The binder covers a largely hydrophobic patch on the AsnC/Lrp ligand binding domain-containing protein, a transcription regulator from unclassified Theionarchaea. Helices and strands of the target meet here, and loops and charged side chains line the rim.

Target sequence: MTLFTQVNAILSDDRKFYKDNGCVKSEVKELSFVAKCFEDVHQILGIKVEPGKEPEILRELEKLPEVAAIYKSLGDYDLIALLSIEDSRELTKFVVETVRRMKGVVDTKTTLIRK

Starting minibinder, 73 residues: SKKKKLSPAEIYMAMIEFVAMLFGNKYQKKADEAKKEIEEFAEKHPGEEEKIAEKGEEIFIEFVKEVLEEENQ

Structure prediction before any mutation:
């Protein structure tokens, strides 16, 4: 089993990929194709939610154009969202006013790819 | 808000961070070191996007291999 297939298998069970642009779920054998799918990702957002609220929050996130992809996390966060927001003021507004206001969102962590 | 494509270095740094976040903060130090190595290579090879992409892929593969080896223990 290839390395990214193992990562993808962890993420791609029947509750895995809730919003997908066709990249990480691909059965592509080369990382260069997966890398192309990250070229528009400007932030990675970890989202911790109240137990049992994941389905509701996933449905809200799926509707948002700022969210390119959503994954289940195996660590401290329940969800990982890939974001495509260039403007820092728009990013702050999106996180504070949209994501953190969702009922059941406990905490978020934003990682900027380009500083 | 206009989208701007990441450079090859930034792409592999994003992929490393993505994997690290999947496992919480457990591998964050290793991820930071891997991202710094990519960044330093890119600074030494300005404009050499194919070389940077190849180096980024190499570093990413090694990082994920270390993560999977530790998780399989």
């Amino acid at each position: 089993m290839t390395l990214f297939t193992q990562v993808n298998a962890i993420l791609s069970d029947d509750r895995k990929f809730y919003k997908d642009n066709g990249c990480v779920k691909s059965e592509v054998k080369e990382l260069s194709f997966v890398a192309k799918c990250f070229e528009d990702v400007h932030q990675i957002l970890g989202i911790k939610v109240e137990p049992g609220k994941e389905p509701e929050i996933l449905r809200e996130l799926e509707k948002l154009p700022e969210v390119a992809a959503i994954y289940k996390s195996l660590g401290d966060y329940d969800l990982i969202a890939l974001l495509s927001i260039e403007d820092s003021r728009e990013l702050t507004k999106f996180v504070v006013e949209t994501v953190r206001r969702m009922k059941g969102v406990v905490d978020t962590k934003t990682t900027l790819i380009r500083k | 808000s206009k989208k701007k494509k990441l450079s090859p270095a930034e792409i592999y740094m994003a992929m490393i961070e993505f994997v690290a976040m999947l496992f919480g903060n457990k591998y964050q130090k290793k991820a930071d070191e891997a991202k710094k190595e990519i960044e330093e290579f890119a600074e030494k090879h300005p404009g050499e996007e194919e070389k940077i992409a190849e180096k980024g892929e190499e570093i990413f593969i090694e990082f994920v291999k270390e993560v999977l080896e530790e998780e399989n223990q």

The binder's first helix lies against target residues A35, F38, I44, I80 and I113, and its third helix covers target L3, V7 and L31. Its N-terminal loop runs along the rim, beside target E39, H42 and R114.

Every structure and effect on binding described here is a computed estimate, not a measurement. Each candidate is built on the running best, and its substitutions carry forward only if it is predicted to do better.

## Candidate 1: positions 14 and 64

The substitutions are A to W at position 14, which rests on target I113, and V to T at position 64, which rests on target V7. The binder ends up with weaker predicted binding.

W14 adds contact with target F38, and T64 trades V7 for target Q6 and I10. However, the binder's N-terminal loop loses bonds to target E39 and H42. The bulky tryptophan may displace it, though either substitution could be responsible.

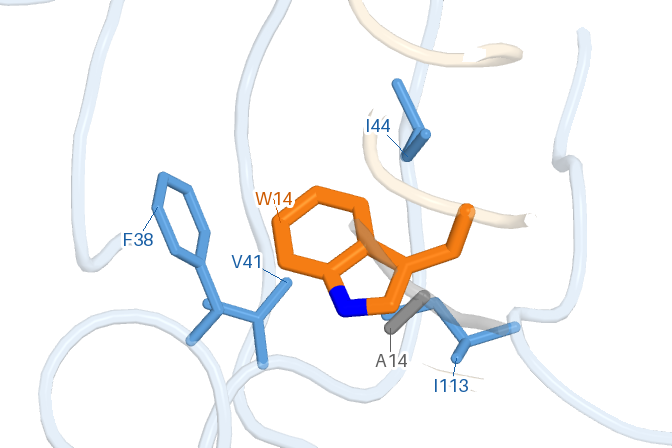
A to W at position 14 (old side chain gray, new orange), with target F38, V41, I44 and I113 in blue. Only one of the repeated predictions is pictured each time, with dashes for its possible hydrogen bonds; some don't hold up in repeat predictions, and the text doesn't count them.

## Candidate 2: position 10

E to I at position 10 replaces a first-helix glutamate that forms a salt bridge with target R114. Checked in silico, it looks like a downgrade.

The isoleucine only grazes target I113, and binder K5 loses its salt bridge to target E39. The design seems to give up charge pairing for little hydrophobic contact.

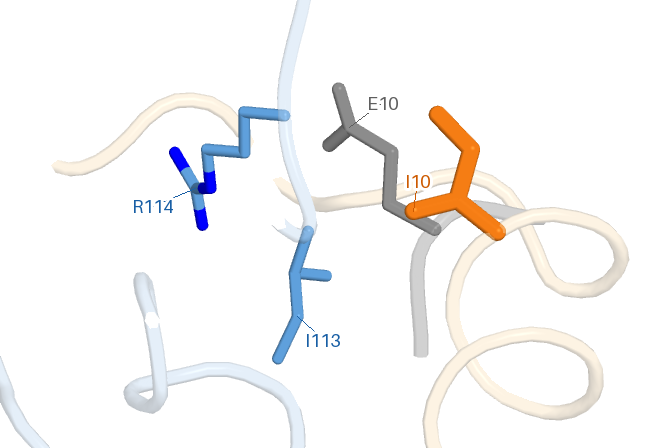
E to I at position 10, beside target I113 and R114.

## Candidate 3: positions 10 and 61

Consider E to D at position 10, the partner of target R114, with I to V at position 61, which touches target L3 and L31. The pair is predicted to hurt binding.

D10 touches R114 without the salt bridge, and V61 keeps only L3. Each side chain is one carbon smaller, so lost reach is a plausible cause.

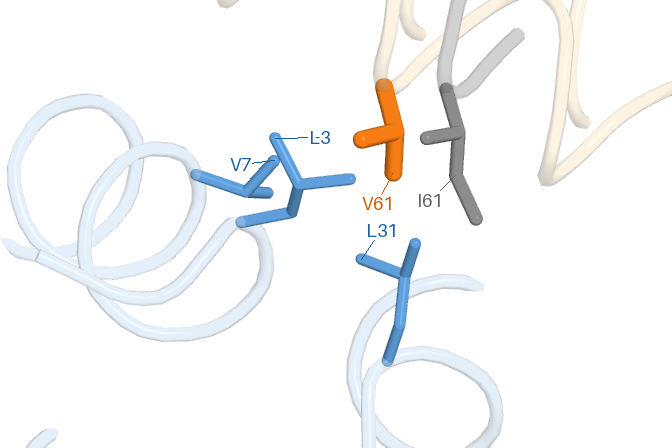
I to V at position 61, with target L3, V7 and L31.

## Candidate 4: positions 10 and 12

E to K at position 10 reverses the charge facing target R114, while Y to H at position 12 shrinks the ring on target A35. The predicted outcome is a large loss of affinity.

The binder cannot be placed reliably, so there are no new contacts to interpret. Repulsion from R114 is possible, but the histidine's share is unknown.

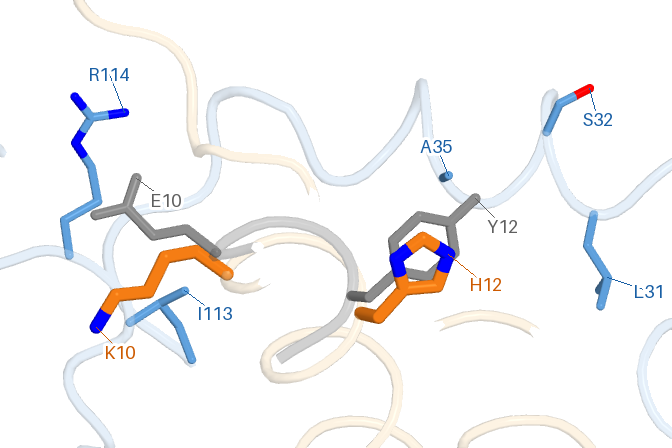
E to K at position 10 and Y to H at position 12, with target A35, I113 and R114.

## Candidate 5: position 10

E to M at position 10 swaps the salt bridge to target R114 for a flexible, neutral chain. Modelled binding ends up worse.

The methionine lies against R114, while binder K5 and L22 lose backbone hydrogen bonds to target R114 and G75, respectively. Packing alone apparently cannot replace a polar interaction here.

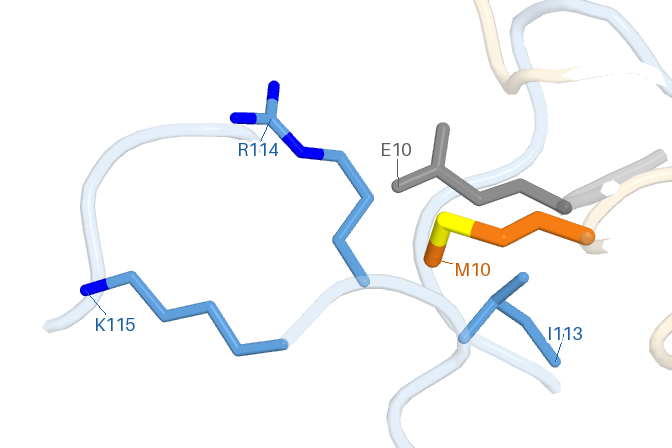
E to M at position 10, near target I113, R114 and K115.

## Candidate 6: position 6

L to N at position 6 alters a loop residue that touches target E39 and I113 and bonds backbone to backbone with E39. In silico, this looks like an upgrade, and it becomes the running best.

N6 keeps the E39 contacts and adds hydrogen bonds to target R114 and the backbone of target F38 and V41. Binder M15 also reaches target L31. The short amide probably satisfies polar groups that leucine cannot.

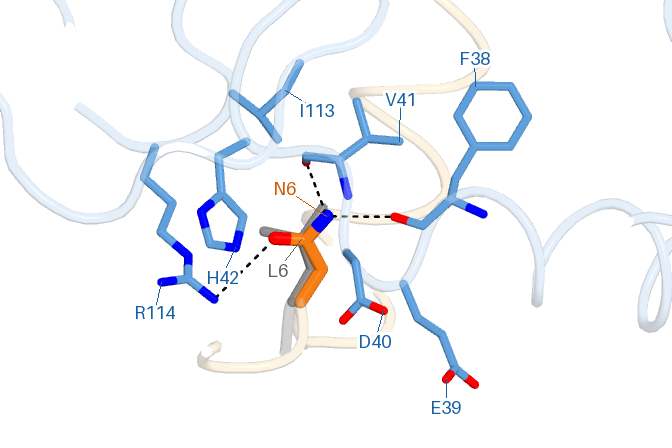
L to N at position 6, among target F38, E39, V41 and R114.

## Candidate 7: position 10

Take E to R at position 10, where the glutamate still pairs with target R114. Predicted binding hardly changes, so glutamate stays.

The arginine rests on target I113 and hydrogen bonds to its backbone. That bond may offset the lost salt bridge, which suggests that positive charge alone does not explain candidate 4.

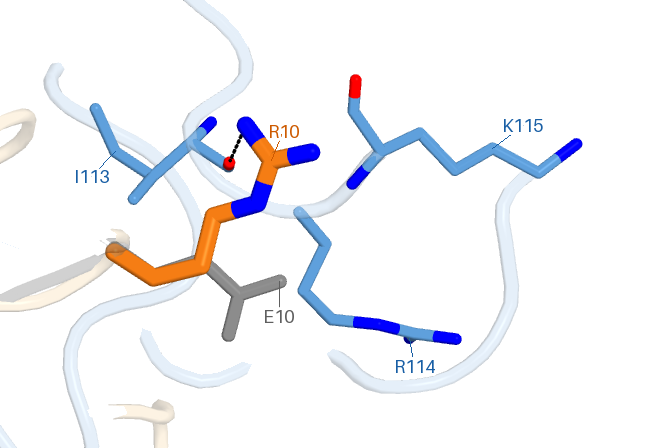
E to R at position 10, beside target I113, R114 and K115.

## Candidate 8: positions 4 and 28

K to P at position 4 removes a charge near target R114, at a residue whose backbone bonds to target H42 and R114. Q to R at position 28 replaces a second-helix hydrogen bond partner of target K109. The prediction is essentially unchanged affinity, and neither is kept.

P4 touches target E86, R28 sits near the like-charged K109, and binder N6 loses its bond to R114. Relieving one repulsion while creating another may even out.

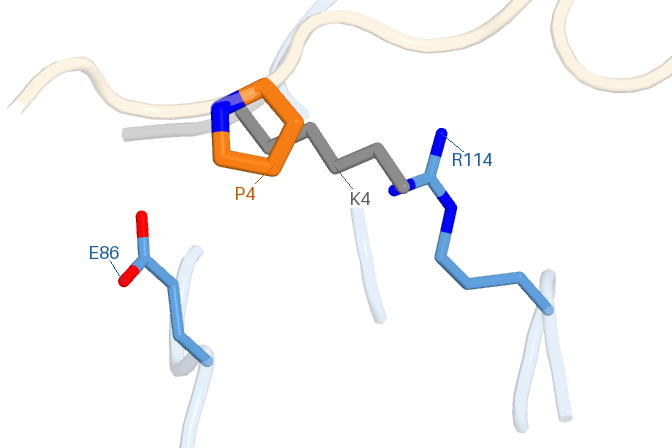
K to P at position 4, with target E86 and R114.

## Candidate 9: positions 3 and 28

K to A at position 3 trims a loop residue that only brushes target S84 and E86, and Q to R at position 28 again replaces the partner of target K109. The binder is expected to bind about as well as before.

A3 skims E86, R28 again faces K109, and binder K5 loses a salt bridge to target D40. These peripheral contacts seem to matter little.

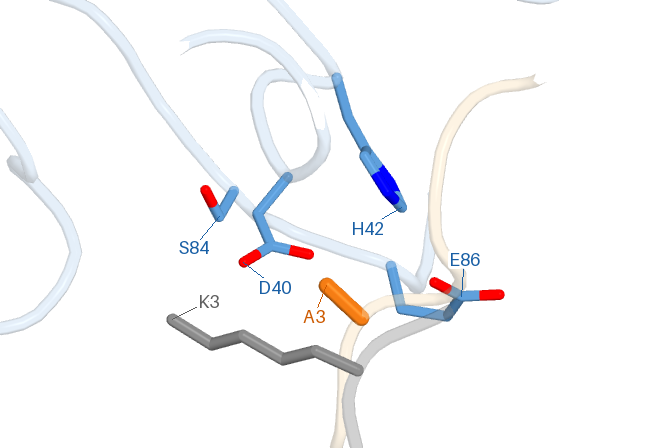
K to A at position 3, near target D40, H42, S84 and E86.

## Candidate 10: position 68

L to I at position 68 reshapes a third-helix residue lying on target Q6 and I10. Computationally, it looks like a wash.

The isoleucine touches the same residues, so this spot appears indifferent to where the side chain branches.

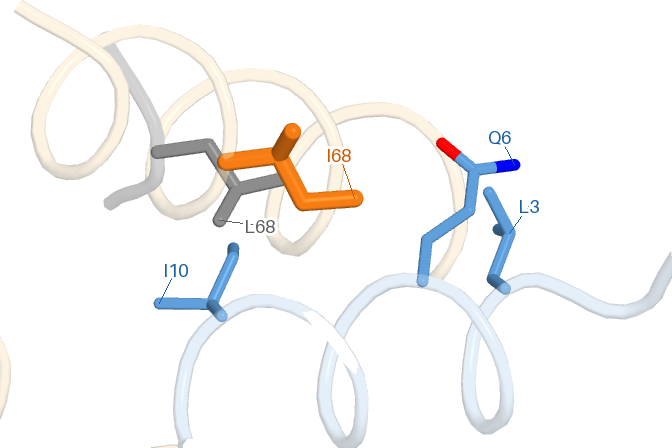
L to I at position 68, with target L3, Q6 and I10.

## Candidate 11: positions 6 and 14

Now consider N to F at position 6, removing the amide bonded to target F38, V41 and R114, with A to P at position 14, which touches target F38 and I113. Together they hurt predicted binding badly.

No dependable arrangement of the complex emerges. Phenylalanine cannot make the amide's hydrogen bonds and proline tends to break helices, so either could be the cause.

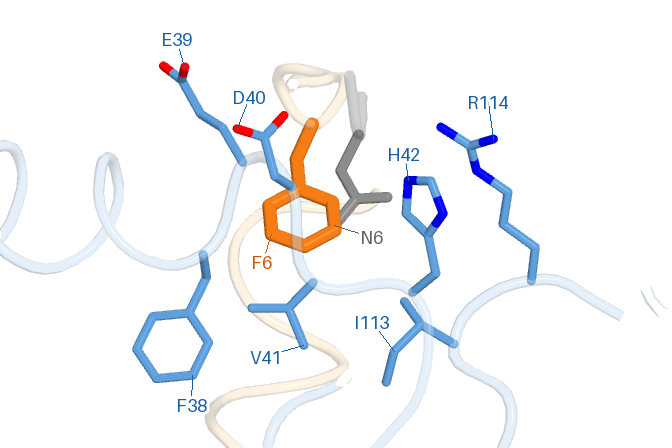
N to F at position 6, with the variant laid onto the earlier design's pose beside target F38, E39, V41 and R114.

## Candidate 12: position 6

N to K at position 6 puts a long, charged chain where the amide bonds to target F38, V41 and R114. The computed outcome is a large drop in affinity.

K6 bonds to target H42 and the backbone of target E39 and V41, but binder K4 and K5 lose bonds to target H42, D40 and R114. The longer chain probably finds its partners at the expense of the surrounding loop.

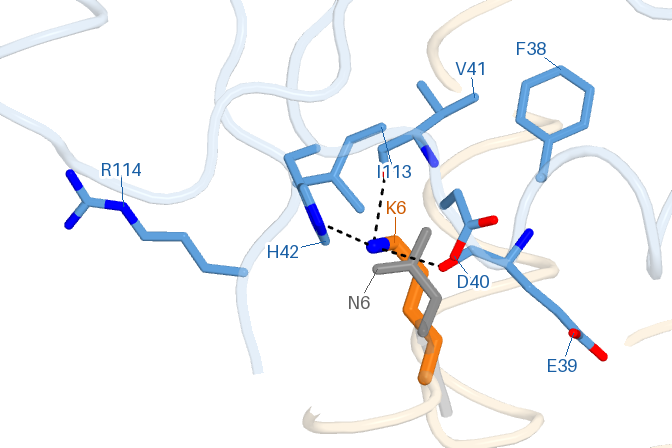
N to K at position 6, among target E39, D40, V41 and H42.

## Candidate 13: positions 6 and 15

N to R at position 6 replaces the same amide, and M to L at position 15 changes a residue spanning target L31, A35 and F38. Predicted binding ends up far worse.

R6 still bonds to the backbone of target F38 and V41, but binder K4 and K5 lose the same bonds as with lysine, and L15 retains only F38. New salt bridges elsewhere do not compensate. Excess length at position 6 is again a likely factor, though the leucine may contribute.

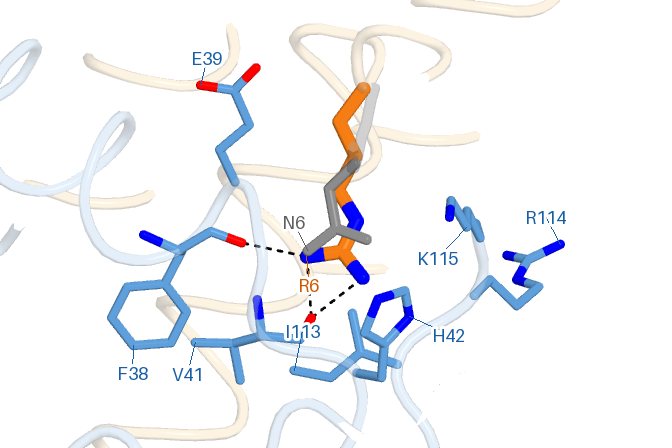
N to R at position 6, with target F38, V41, I113 and R114.

## Candidate 14: positions 17 and 21

E to M at position 17 replaces a residue that touches target I44 and hydrogen bonds to target T111. M to F at position 21 enlarges one lying on target I44 and I80. In silico, the pair looks like a downgrade.

M17 touches T111 and target I113 without the hydrogen bond. F21 spreads onto target G46, Y77, K109 and T111 but loses a backbone bond to target S73. The wider contact may not repay the lost polar bonds.

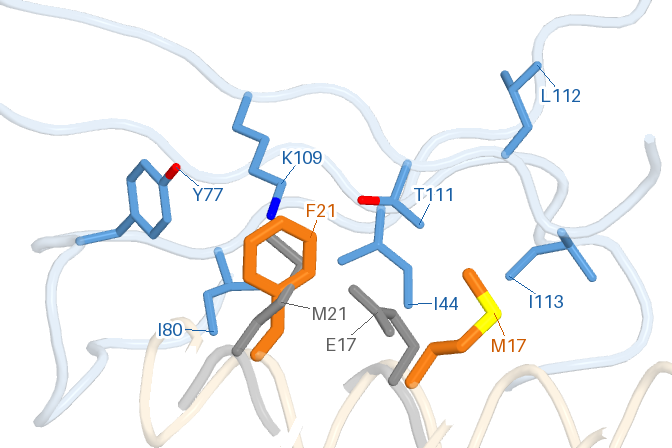
E to M at position 17 and M to F at position 21, against target I44, Y77, I80 and T111.

## Candidate 15: position 61

Turn to I to L at position 61, where the third helix meets target L3 and L31. It is predicted to help binding, and it joins N6 in the running best.

L61 keeps both contacts and also reaches target V7, although binder Y12 leaves target A35. Branching farther from the backbone probably fits this patch better, and leucine also generally favors helices.

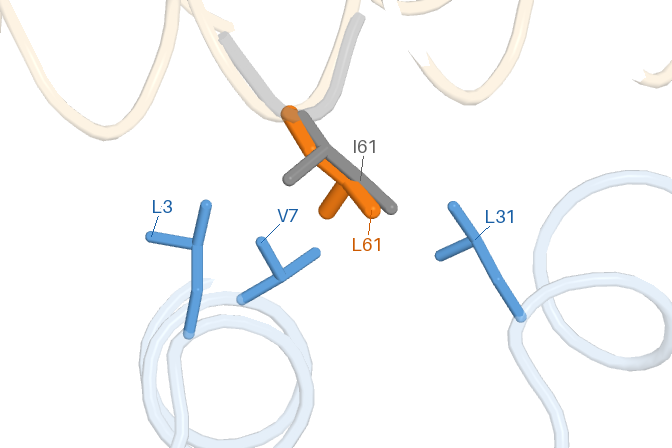
I to L at position 61, with target L3, V7 and L31.

## Candidate 16: positions 14 and 18

A to D at position 14 adds a charge beside target F38 and I113. F to H at position 18 changes the ring nestled among target L11, F38, Y71, I80 and L82. The prediction is a large loss of affinity.

The binder settles into a different pose, with D14 grazing target R15 and H18 hydrogen bonding to target S26 and Y71. Burying polar groups in the original hydrophobic site is presumably too costly.

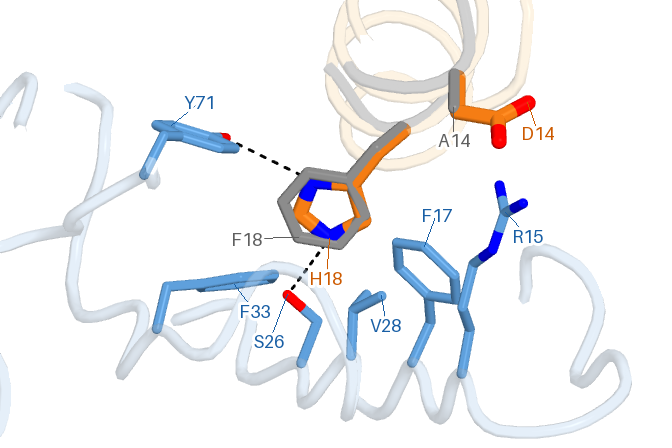
A to D at position 14 and F to H at position 18, with the earlier binder laid onto this candidate's pose near target R15, F17, S26, F33 and Y71.

## Candidate 17: position 23

F to Y at position 23 adds a hydroxyl to a ring touching target I10. Modelled binding ends up about the same, so phenylalanine stays.

Y23 touches target I10 and L74, while binder Q28 loses its bond to target K109. The hydroxyl finds no hydrogen bond partner on the target, which may be why it adds nothing.

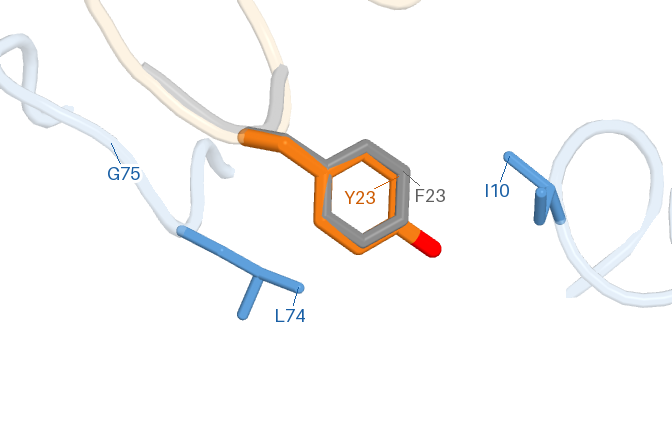
F to Y at position 23, beside target I10, L74 and G75.

## Candidate 18: positions 11 and 14

I to V at position 11 shortens a side chain on target A35, F38 and E39, while A to L at position 14 enlarges one on target F38 and I113. Checked computationally, this is a step down.

V11 keeps its partners, and L14 trades F38 for target I44. Farther along, binder L22 and N25 lose backbone bonds to target S73, G75 and D76. As with tryptophan, bulk at position 14 may shift the helix, though neither substitution is tested alone.

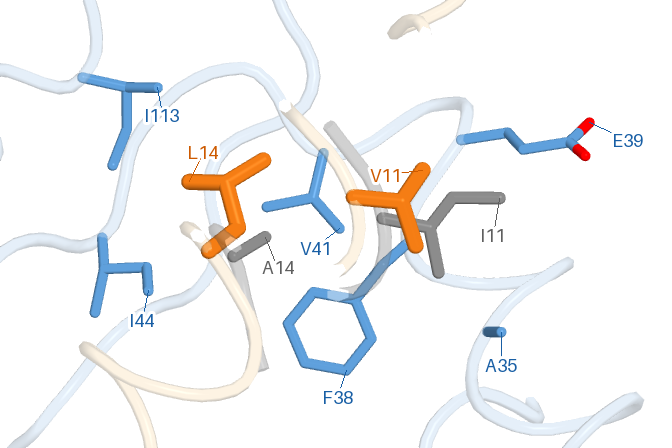
I to V at position 11 and A to L at position 14, with target A35, F38, I44 and I113.

## Candidate 19: positions 4 and 18

Consider K to H at position 4, whose backbone bonds to target H42, E86 and R114, with F to L at position 18, in the pocket of target L11, F38, Y71, I80 and L82. The pair helps predicted binding, and both are kept.

H4 rests against H42 and R114 and hydrogen bonds to R114. L18 keeps all the pocket's partners and binder L22 gains target Y71, though hydrogen bonds to target K109 disappear. Less positive charge near R114, an easier fit in the pocket, or both could explain the gain.

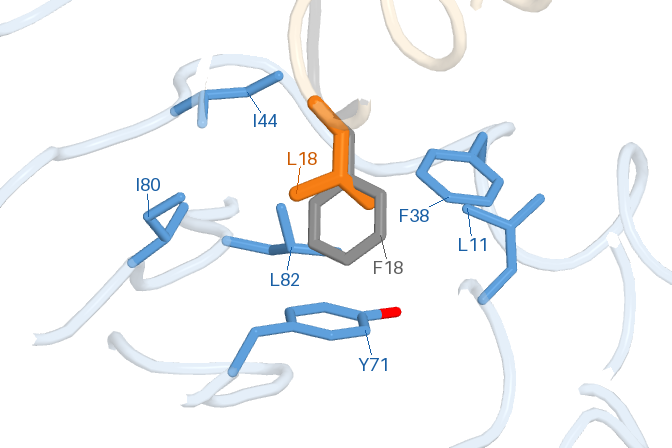
F to L at position 18, among target L11, F38, Y71, I80 and L82.

## What this target wants

Candidate 19 is the best design overall, with far better predicted binding than the start. It carries K to H at position 4, L to N at position 6, F to L at position 18 and I to L at position 61.

Final sequence: SKKHKNSPAEIYMAMIELVAMLFGNKYQKKADEAKKEIEEFAEKHPGEEEKIAEKGEEIFLEFVKEVLEEENQ

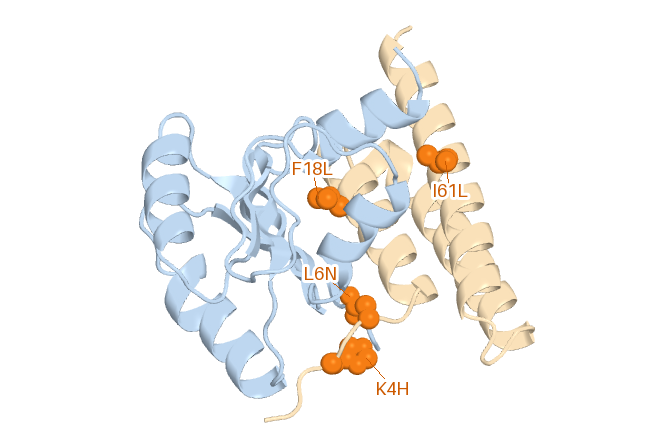
The final complex, with the target pale blue, the binder pale orange and side chains that differ from the start as orange spheres.

The predictions favor a hydrophobic first-helix face of I11, M15, L18, M21 and L22, with a small alanine at position 14 and intact backbone bonds to the target loop from S73 to D76. On the third helix, they favor leucine at position 61, against target L3 and L31.

At the rim, they favor well-placed polar groups, most clearly asparagine at binder position 6, bonding to the target's backbone. Position 10 does best with glutamate or arginine, and binder E17 retains its bond to target T111. Binder H4 and L18 are supported only as a pair, while the substitutions tried at positions 3, 23, 28 and 68 make little difference.

The predictions argue against long or aromatic residues at position 6 and hydrophobic ones at position 10. Paired substitutions also suggest avoiding bulk or proline at position 14 and polar groups at positions 14 and 18. An added contact seems worthwhile only when the binder's loops and helices stay seated around it.